Q: What is the starting design, and how does it sit?

A: It is a nanobody against a methionyl/leucyl tRNA synthetase domain-containing protein from unclassified Elusimicrobiota. Every structure and outcome here is computed, not measured.

Target: MFRVEVKCPRCGKSLMDKKHLIDGKPSIAVKLTYAGKNAMLYLSSIYGSYSVRTDLNIPKSKIAGFRCPHCDADLKSTRKCDICNAQMVAFDLKEGGQVQICSRRGCKKHIVEFENPQTELEAFYKSYIKAYGE

Starting nanobody: QVQLQESGGGVVGPGGSLRLACAFSGRNISDFLMAWFRQTPGEERDFVAAIGALSLKTSYGDFVEGRFTITRDNAKNTVNLQMNFLKPEDTADYYCAALDRSGDNFGELYWGQGTQVTVSS

Computed backbone of the complex, before any changes:
């Protein structure tokens, strides 16, 4: 597992919150909306962790709204989750690239892509060679 | 289980064109960064082209010099490499690769069996 730092895709401001720790690290803080109510959502910044904290009670399997706490932009992307067909939610990586998570309560779908496909692929290829020998 | 199968290789004269295809199965290709590598005997595989899963950004090895185009068709679970203006130095085995971008399988790298491209002078 690895830690990510993210920013809003619209306004570019950091979504990291050092005052609210999840898994011992600064959380990803966003505005969560459901049924006309809103609250902050704090997500683990550790990729692969599902630890979260929020005061908003969303029934299992319901789709929530996700908004930037700085500019109020809708963070849903055009990508649909291939598990449950809900819209994905997108965050830009600080160093370039993007991470997306499913907007449905209880769905564990998430995906990450870094800025440069060639650089990333060559790094994993070098790791692959070390693991399987050449 | 993820499987990759290349096709479209063959023999062509200098300046000719070939279109390689990679059939992807077992998972949804939209979760994968897709790529082509090539290899000559006795050497490591060289990066040829890649196309992102989320951004759909493309990247090419320097030797490509605008001659190759990678595209993906997520509905058909395929990725293609259009190769134009082929040179003898493009002679190699060409491999399709898939890098898993999804959560629990992040970083898994899958390879096809390869398809031979020969550019004879």
């Amino acid at each position: 597992m690895f830690r990510v730092e993210v920013k809003c895709p619209r306004c570019g401001k950091s979504l990291m919150d050092k005052k609210h720790l999840i898994d011992g690290k600064p959380s990803i803080a966003v505005k969560l909306t459901y049924a006309g109510k809103n609250a902050m959502l704090y997500l683990s910044s550790i990729y692969g962790s599902y630890s979260v904290r929020t005061d908003l009670n969303i029934p299992k399997s319901k789709i929530a709204g996700f908004r930037c706490p700085h500019c109020d932009a809708d963070l849903k992307s055009t990508r649909k989750c291939d598990i449950c067909n809900a819209q994905m939610v997108a965050f830009d990586l600080k160093e370039g690239g993007q991470v997306q998570i499913c907007s449905r309560r209880g769905c564990k779908k998430h995906i990450v892509e870094f800025e440069n496909p060639q650089t990333e692929l060559e790094a994993f290829y070098k790791s692959y060679i070390k693991a399987y020998g050449e | 289980q993820v499987q990759l199968q290349e096709s479209g290789g063959g023999v062509v004269g200098p300046g000719g064109s070939l279109r390689l295809a990679c059939a992807f199965s077992g998972r949804n290709i939209s979760d994968f960064l897709m790529a082509w590598f090539r290899q000559t005997p006795g050497e490591e595989r060289d990066f040829v082209a890649a196309i992102g899963a989320l951004s759909l950004k493309t990247s090419y090895g320097d030797f490509v010099e605008g001659r190759f185009t990678i595209t993906r068709d997520n509905a058909k679970n395929t990725v293609n490499l259009q190769m134009n203006f082929l040179k003898p130095e493009d002679t190699a085995d060409y491999y399709c690769a898939a890098l898993d971008r999804s959560g629990d399988n992040f970083g898994e790298l899958y390879w096809g069996q390869g398809t031979q491209v020969t550019v004879s002078s």

Numbering is sequential along each chain. CDR2 and CDR3 flank the target's 110–114 strand, CDR1 meets its Arg79 loop, and framework aromatics cover the helix bearing Leu121 and Tyr125. Each trial modifies the reference, the best design so far.

Q: Is the variant with glutamate in place of Leu54 and threonine in place of Ser102 predicted to lose affinity?

A: Yes, and no reliable pose emerges. CDR2's Leu54 lies against target Arg79, Gln98, Gln100, Ile111 and Glu113, while CDR3's Ser102 only grazes the target. A carboxylate beside Glu113 may be unwelcome, but the substitutions are not separated.

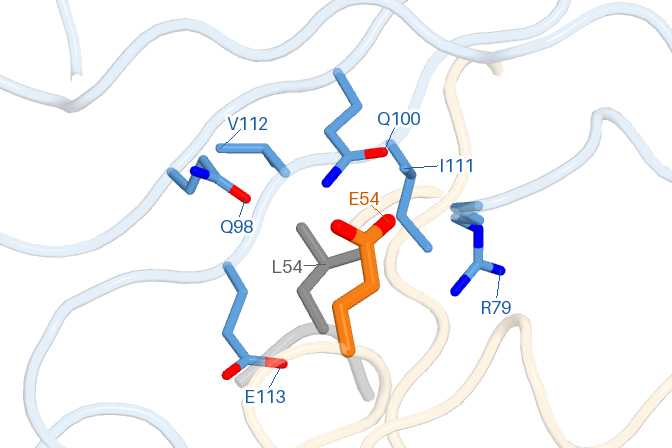
Glutamate in place of Leu54, overlaid on the earlier pose near target Ile111 and Glu113 (old side chain gray, new orange, target blue). Throughout, dashed lines are the polar contacts of just the one model drawn; only those that persist from model to model count as bonds in the text.

Q: With leucine in place of Asn28 and threonine in place of Arg101, should we expect improvement?

A: No, expect a decline. CDR1's Leu28 leans more closely on target Asp82. CDR3's Thr101 keeps the backbone hydrogen bonds but loses the salt bridge to target Glu120. Either substitution could be responsible.

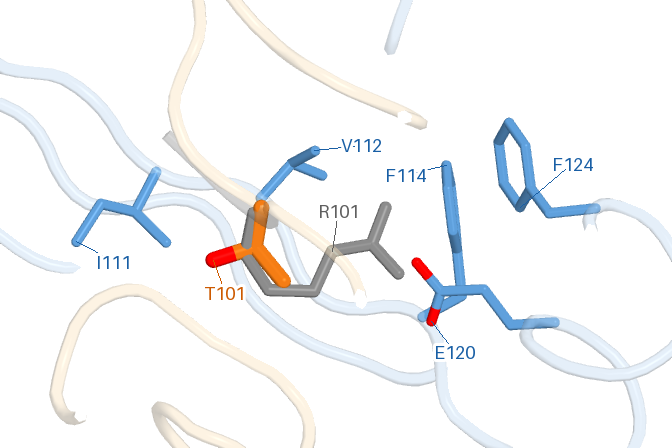
Threonine in place of Arg101, near target Ile111, Val112 and Glu120.

Q: What is the estimate for glutamine in place of Asp31 with asparagine in place of Ser102?

A: Predicted binding is greatly impaired, with no dependable pose. Neutral glutamine cannot reproduce Asp31's salt bridges from CDR1 to target Arg79 and Lys109, though Asn102 may also contribute.

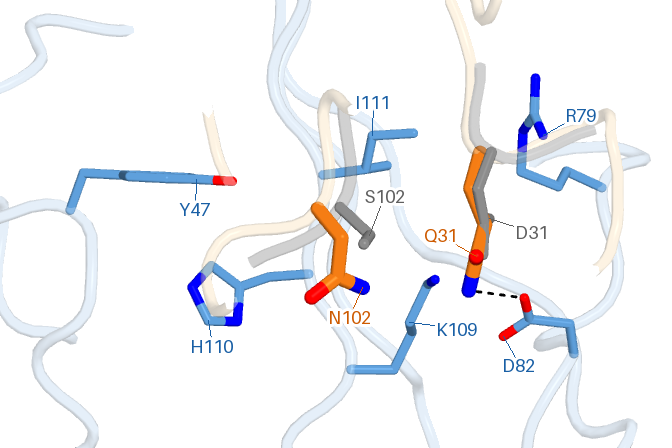
Glutamine in place of Asp31 and asparagine in place of Ser102, near target Arg79, Lys109 and Ile111.

Q: Does leucine in place of Gly103 cost predicted affinity?

A: Yes, and the pose becomes uncertain. This CDR3 glycine hydrogen-bonds through its backbone to target Tyr47 and His110. A bulky side chain probably suits that close approach poorly.

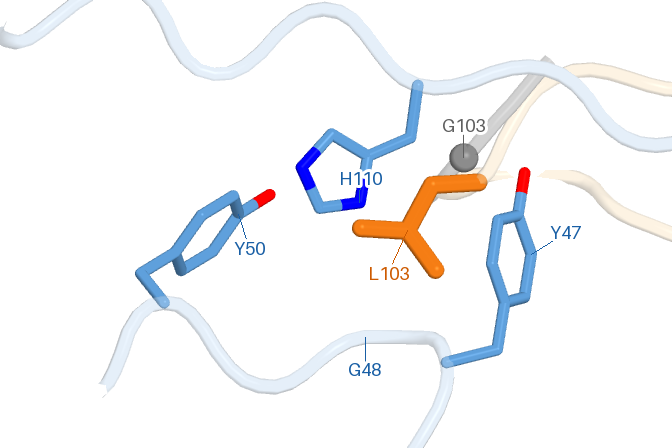
Leucine in place of Gly103, near target Tyr47 and His110.

Q: Should we expect improvement from lysine in place of Gly52 and arginine in place of Ser59, both in CDR2?

A: No, a decline is expected. Lys52 adds hydrogen bonds to the backbone of target Phe114 and Glu115, but Arg59 only skims Gln118, where serine rested. The binder's Lys57 also loses its salt bridge to Glu115, so the losses may outweigh the gains.

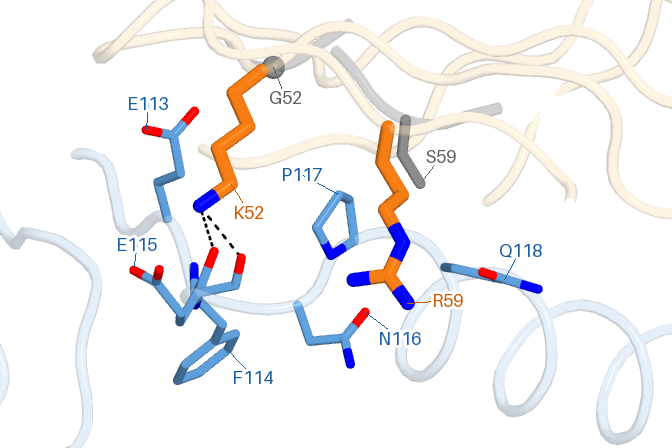
Lysine in place of Gly52 and arginine in place of Ser59, along target Glu113 to Gln118.

Q: How is arginine in place of Asn105 likely to affect binding?

A: It likely maintains it. Neither side chain at this CDR3 position holds a lasting target contact, and two hydrogen bonds lost elsewhere make little apparent difference. The reference stays.

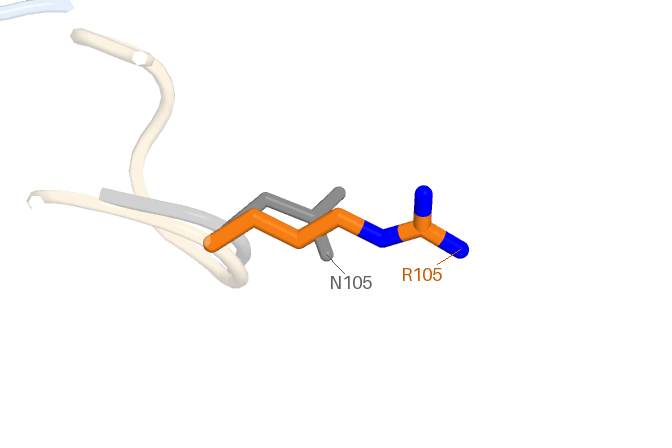
Arginine in place of Asn105, with no target residue close enough to draw.

Q: Does aspartate in place of Ser30 lower predicted affinity?

A: No, it is preserved, and the reference stays. This CDR1 position loses its side-chain hydrogen bond to target Arg79 but keeps the backbone one. A new bond from the binder's Asn28 to Asp82 may compensate.

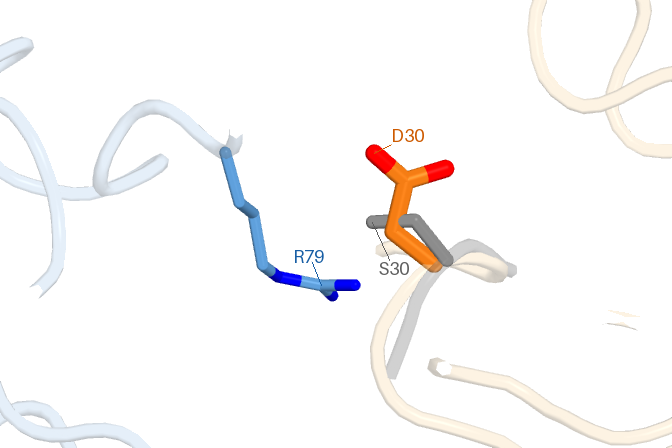
Aspartate in place of Ser30, beside target Arg79.

Q: If we introduced leucine in place of Ser55 and valine in place of Ser102, should we expect improvement?

A: Yes, improvement is expected, and this becomes the reference. CDR2's Leu55 trades a side-chain hydrogen bond to target Glu113 for packing against Gly97 and Gln98, keeping its backbone bond. Val102 settles against Lys109 and Ile111. Added nonpolar contact plausibly helps, though neither substitution can be credited alone.

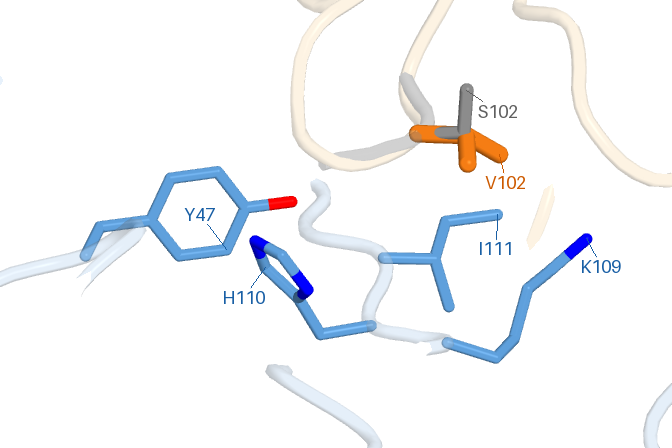
Valine in place of Ser102, near target Lys109 and Ile111.

Q: What is the estimate for glutamine in place of Leu54?

A: It likely impairs binding severely, leaving no trustworthy pose. Leucine fits among target Ile111, Val112 and neighboring long polar side chains. Glutamine is similar in size, which suggests that nonpolar character matters here.

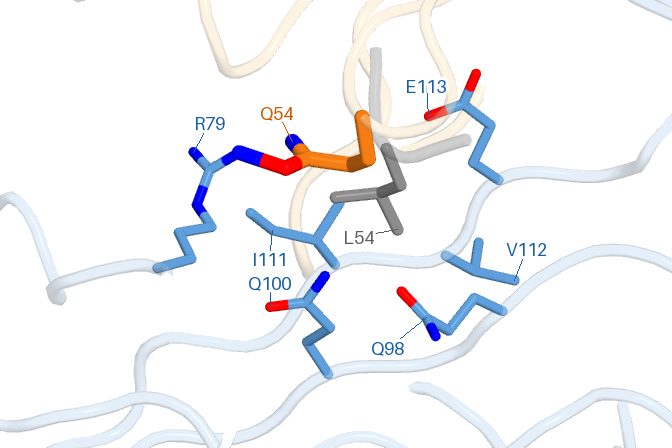
Glutamine in place of Leu54, near target Gln98, Gln100 and Ile111.

Q: Is affinity predicted to fall with glycine in place of Leu54?

A: Yes, sharply. The backbone bond to target Glu113 survives, but all the side chain's packing disappears. Filling this space evidently matters too.

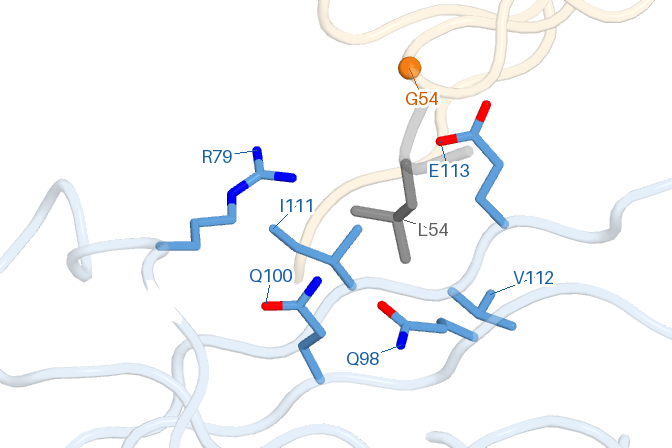
Glycine in place of Leu54, near target Ile111 and Glu113.

Q: Should we expect a gain from phenylalanine in place of Ala35 and histidine in place of Gly103?

A: No, expect a decline. CDR1's Phe35 touches target Leu121 as alanine did, and His103 adds contacts including a hydrogen bond to Tyr50. However, the binder's Leu33, Ser59 and Phe106 lose contacts with the helix, perhaps because the added bulk shifts the fit.

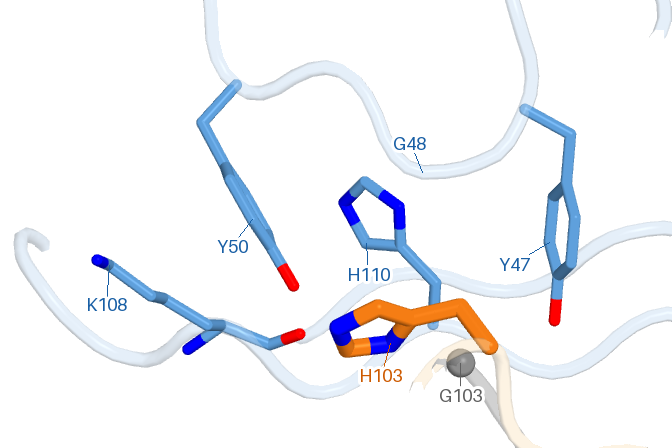
Histidine in place of Gly103, near target Tyr47, Tyr50 and His110.

Q: How is glutamate in place of Arg101 likely to affect binding?

A: It likely improves it, and becomes the reference. Glu101 keeps the backbone pairing with target Val112 and lies along Ile111 and Glu113, while the binder's Leu33 and Ala50 gain helix contacts. Yet it gives up the Glu120 salt bridge and sits near two like charges, so the contacts do not fully explain the gain.

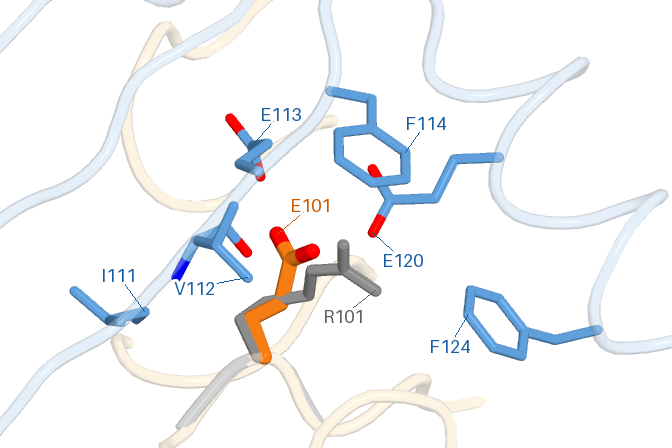
Glutamate in place of Arg101, near target Val112, Glu113 and Glu120.

Q: Do phenylalanine in place of Asp31 and methionine in place of Gly103 reduce predicted affinity?

A: Yes, greatly. Phe31 exchanges two salt bridges for packing against target Arg79, Asp82, Lys109 and Ile111. Met103 adds contacts around Tyr47 and His110. Earlier results cast suspicion on replacing Gly103, but this pair cannot settle it.

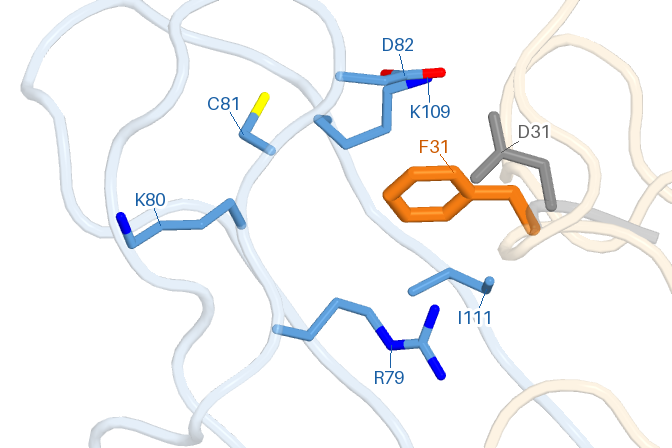
Phenylalanine in place of Asp31, near target Arg79, Asp82 and Lys109.

Q: Should we expect improvement from arginine in place of Ser59 alone?

A: No, expect a decline. Arginine touches target Asn116 and Pro117 as well as Gln118, but forms no salt bridge. The start of this helix may prefer a small neighbor.

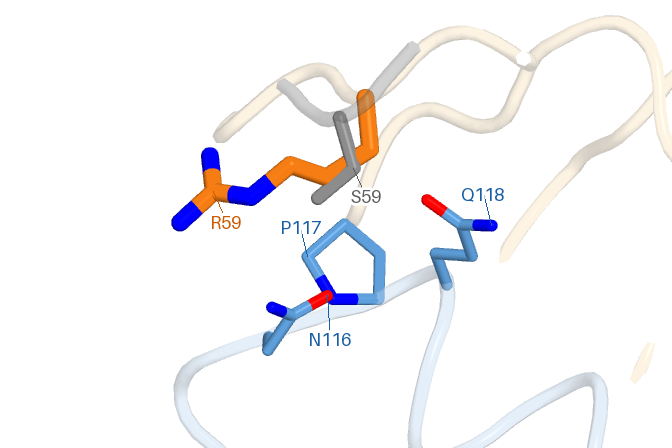
Arginine in place of Ser59, near target Asn116, Pro117 and Gln118.

Q: What is the estimate for phenylalanine in place of Gly103 with leucine in place of Phe106?

A: They likely impair binding. Phe103 rests against target Tyr47 but loses the backbone bond to it. CDR3's Leu106 keeps Val112 and Phe124 and gains Tyr47, but misses Phe2 and Phe114, perhaps underfilling this aromatic pocket. Either could account for the loss.

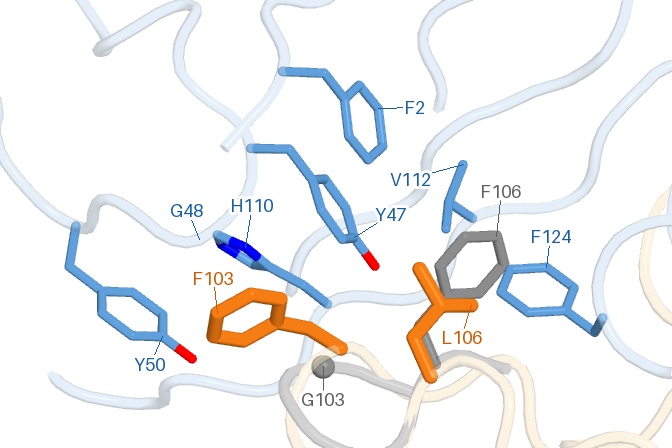
Phenylalanine in place of Gly103 and leucine in place of Phe106, near target Phe2, Tyr47 and Phe124.

Q: Is affinity predicted to drop with tyrosine in place of Asp31 and glycine in place of Val102?

A: No, it is predicted to rise, making this the reference. Tyr31 gives up the salt bridges but lies against target Asp82, Lys109 and Ile111, and hydrogen-bonds to Asp82's backbone. Gly102 sheds valine's packing, possibly making room for the ring. The gain belongs to the pair.

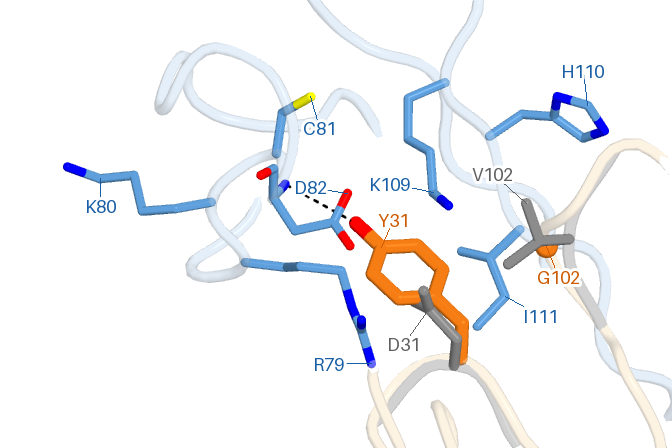
Tyrosine in place of Asp31 and glycine in place of Val102, near target Asp82, Lys109 and Ile111.

Q: Should we expect a gain from serine in place of Leu55 and leucine in place of Glu101?

A: No, expect a large decline. Ser55 regains its hydrogen bond to target Glu113 but abandons Gly97 and Gln98, and the binder's Lys57 and Ser59 lose contacts. Leu101 keeps glutamate's contacts without the like charges. Lost CDR2 packing is a plausible cause, though not isolated.

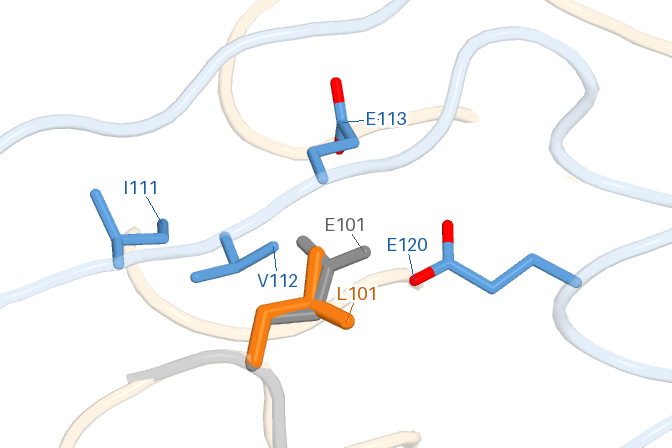
Leucine in place of Glu101, near target Ile111, Glu113 and Glu120.

Q: How are proline in place of Phe106 and alanine in place of Gly107 likely to affect binding?

A: They likely impair it. Pro106 leaves the pocket of target Phe2, Tyr47, Val112 and Phe124, touching only Tyr128, and Ala107 makes just glancing contact. Framework Phe37 also loses the helix. The emptied pocket probably matters, as may a stiffer CDR3.

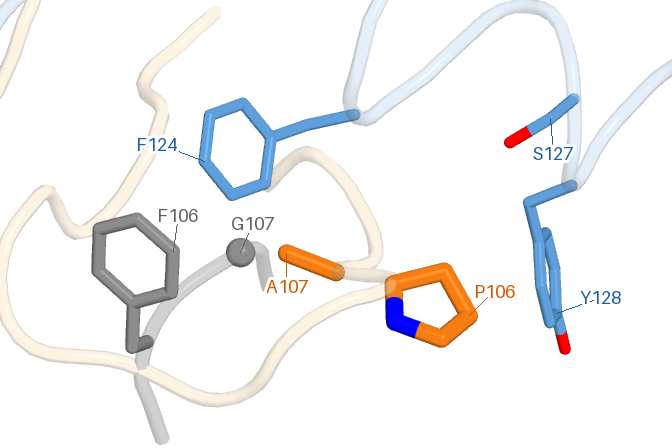
Proline in place of Phe106 and alanine in place of Gly107 near target Phe124 and Tyr128, with the old binder overlaid on the new pose.

Q: Which design is best overall?

A: The one carrying Tyr31, Leu55, Glu101 and Gly102. Its predicted binding is far better than the starting design's, and its modelled interface is confident.

Final nanobody: QVQLQESGGGVVGPGGSLRLACAFSGRNISYFLMAWFRQTPGEERDFVAAIGALLLKTSYGDFVEGRFTITRDNAKNTVNLQMNFLKPEDTADYYCAALDEGGDNFGELYWGQGTQVTVSS

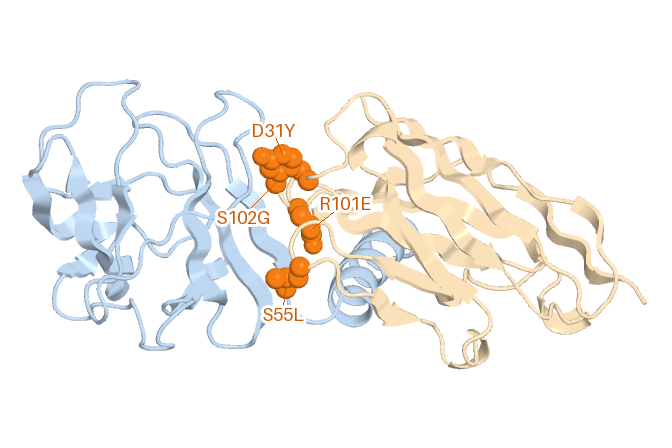
The final complex, with the target pale blue, the binder pale orange and changed side chains as orange spheres.

Q: What does this target want from a binder?

A: The predictions favor nonpolar packing around backbone hydrogen bonds to its 110–114 strand. On the binder, the clearest preferences are leucine at 54, glycine at 103 and glutamate over arginine at 101. Paired substitutions also support leucine at 55, phenylalanine at 106 and tyrosine at 31 with glycine at 102. Framework Phe37, Phe47 and Trp111 cover the target's helix, though none is varied. Positions 30 and 105 each tolerate the substitution tried.

The predictions disfavor polar residues or glycine at 54, bulk at 103 and arginine at 59. Extra contacts or salt bridges alone do not ensure better predicted binding.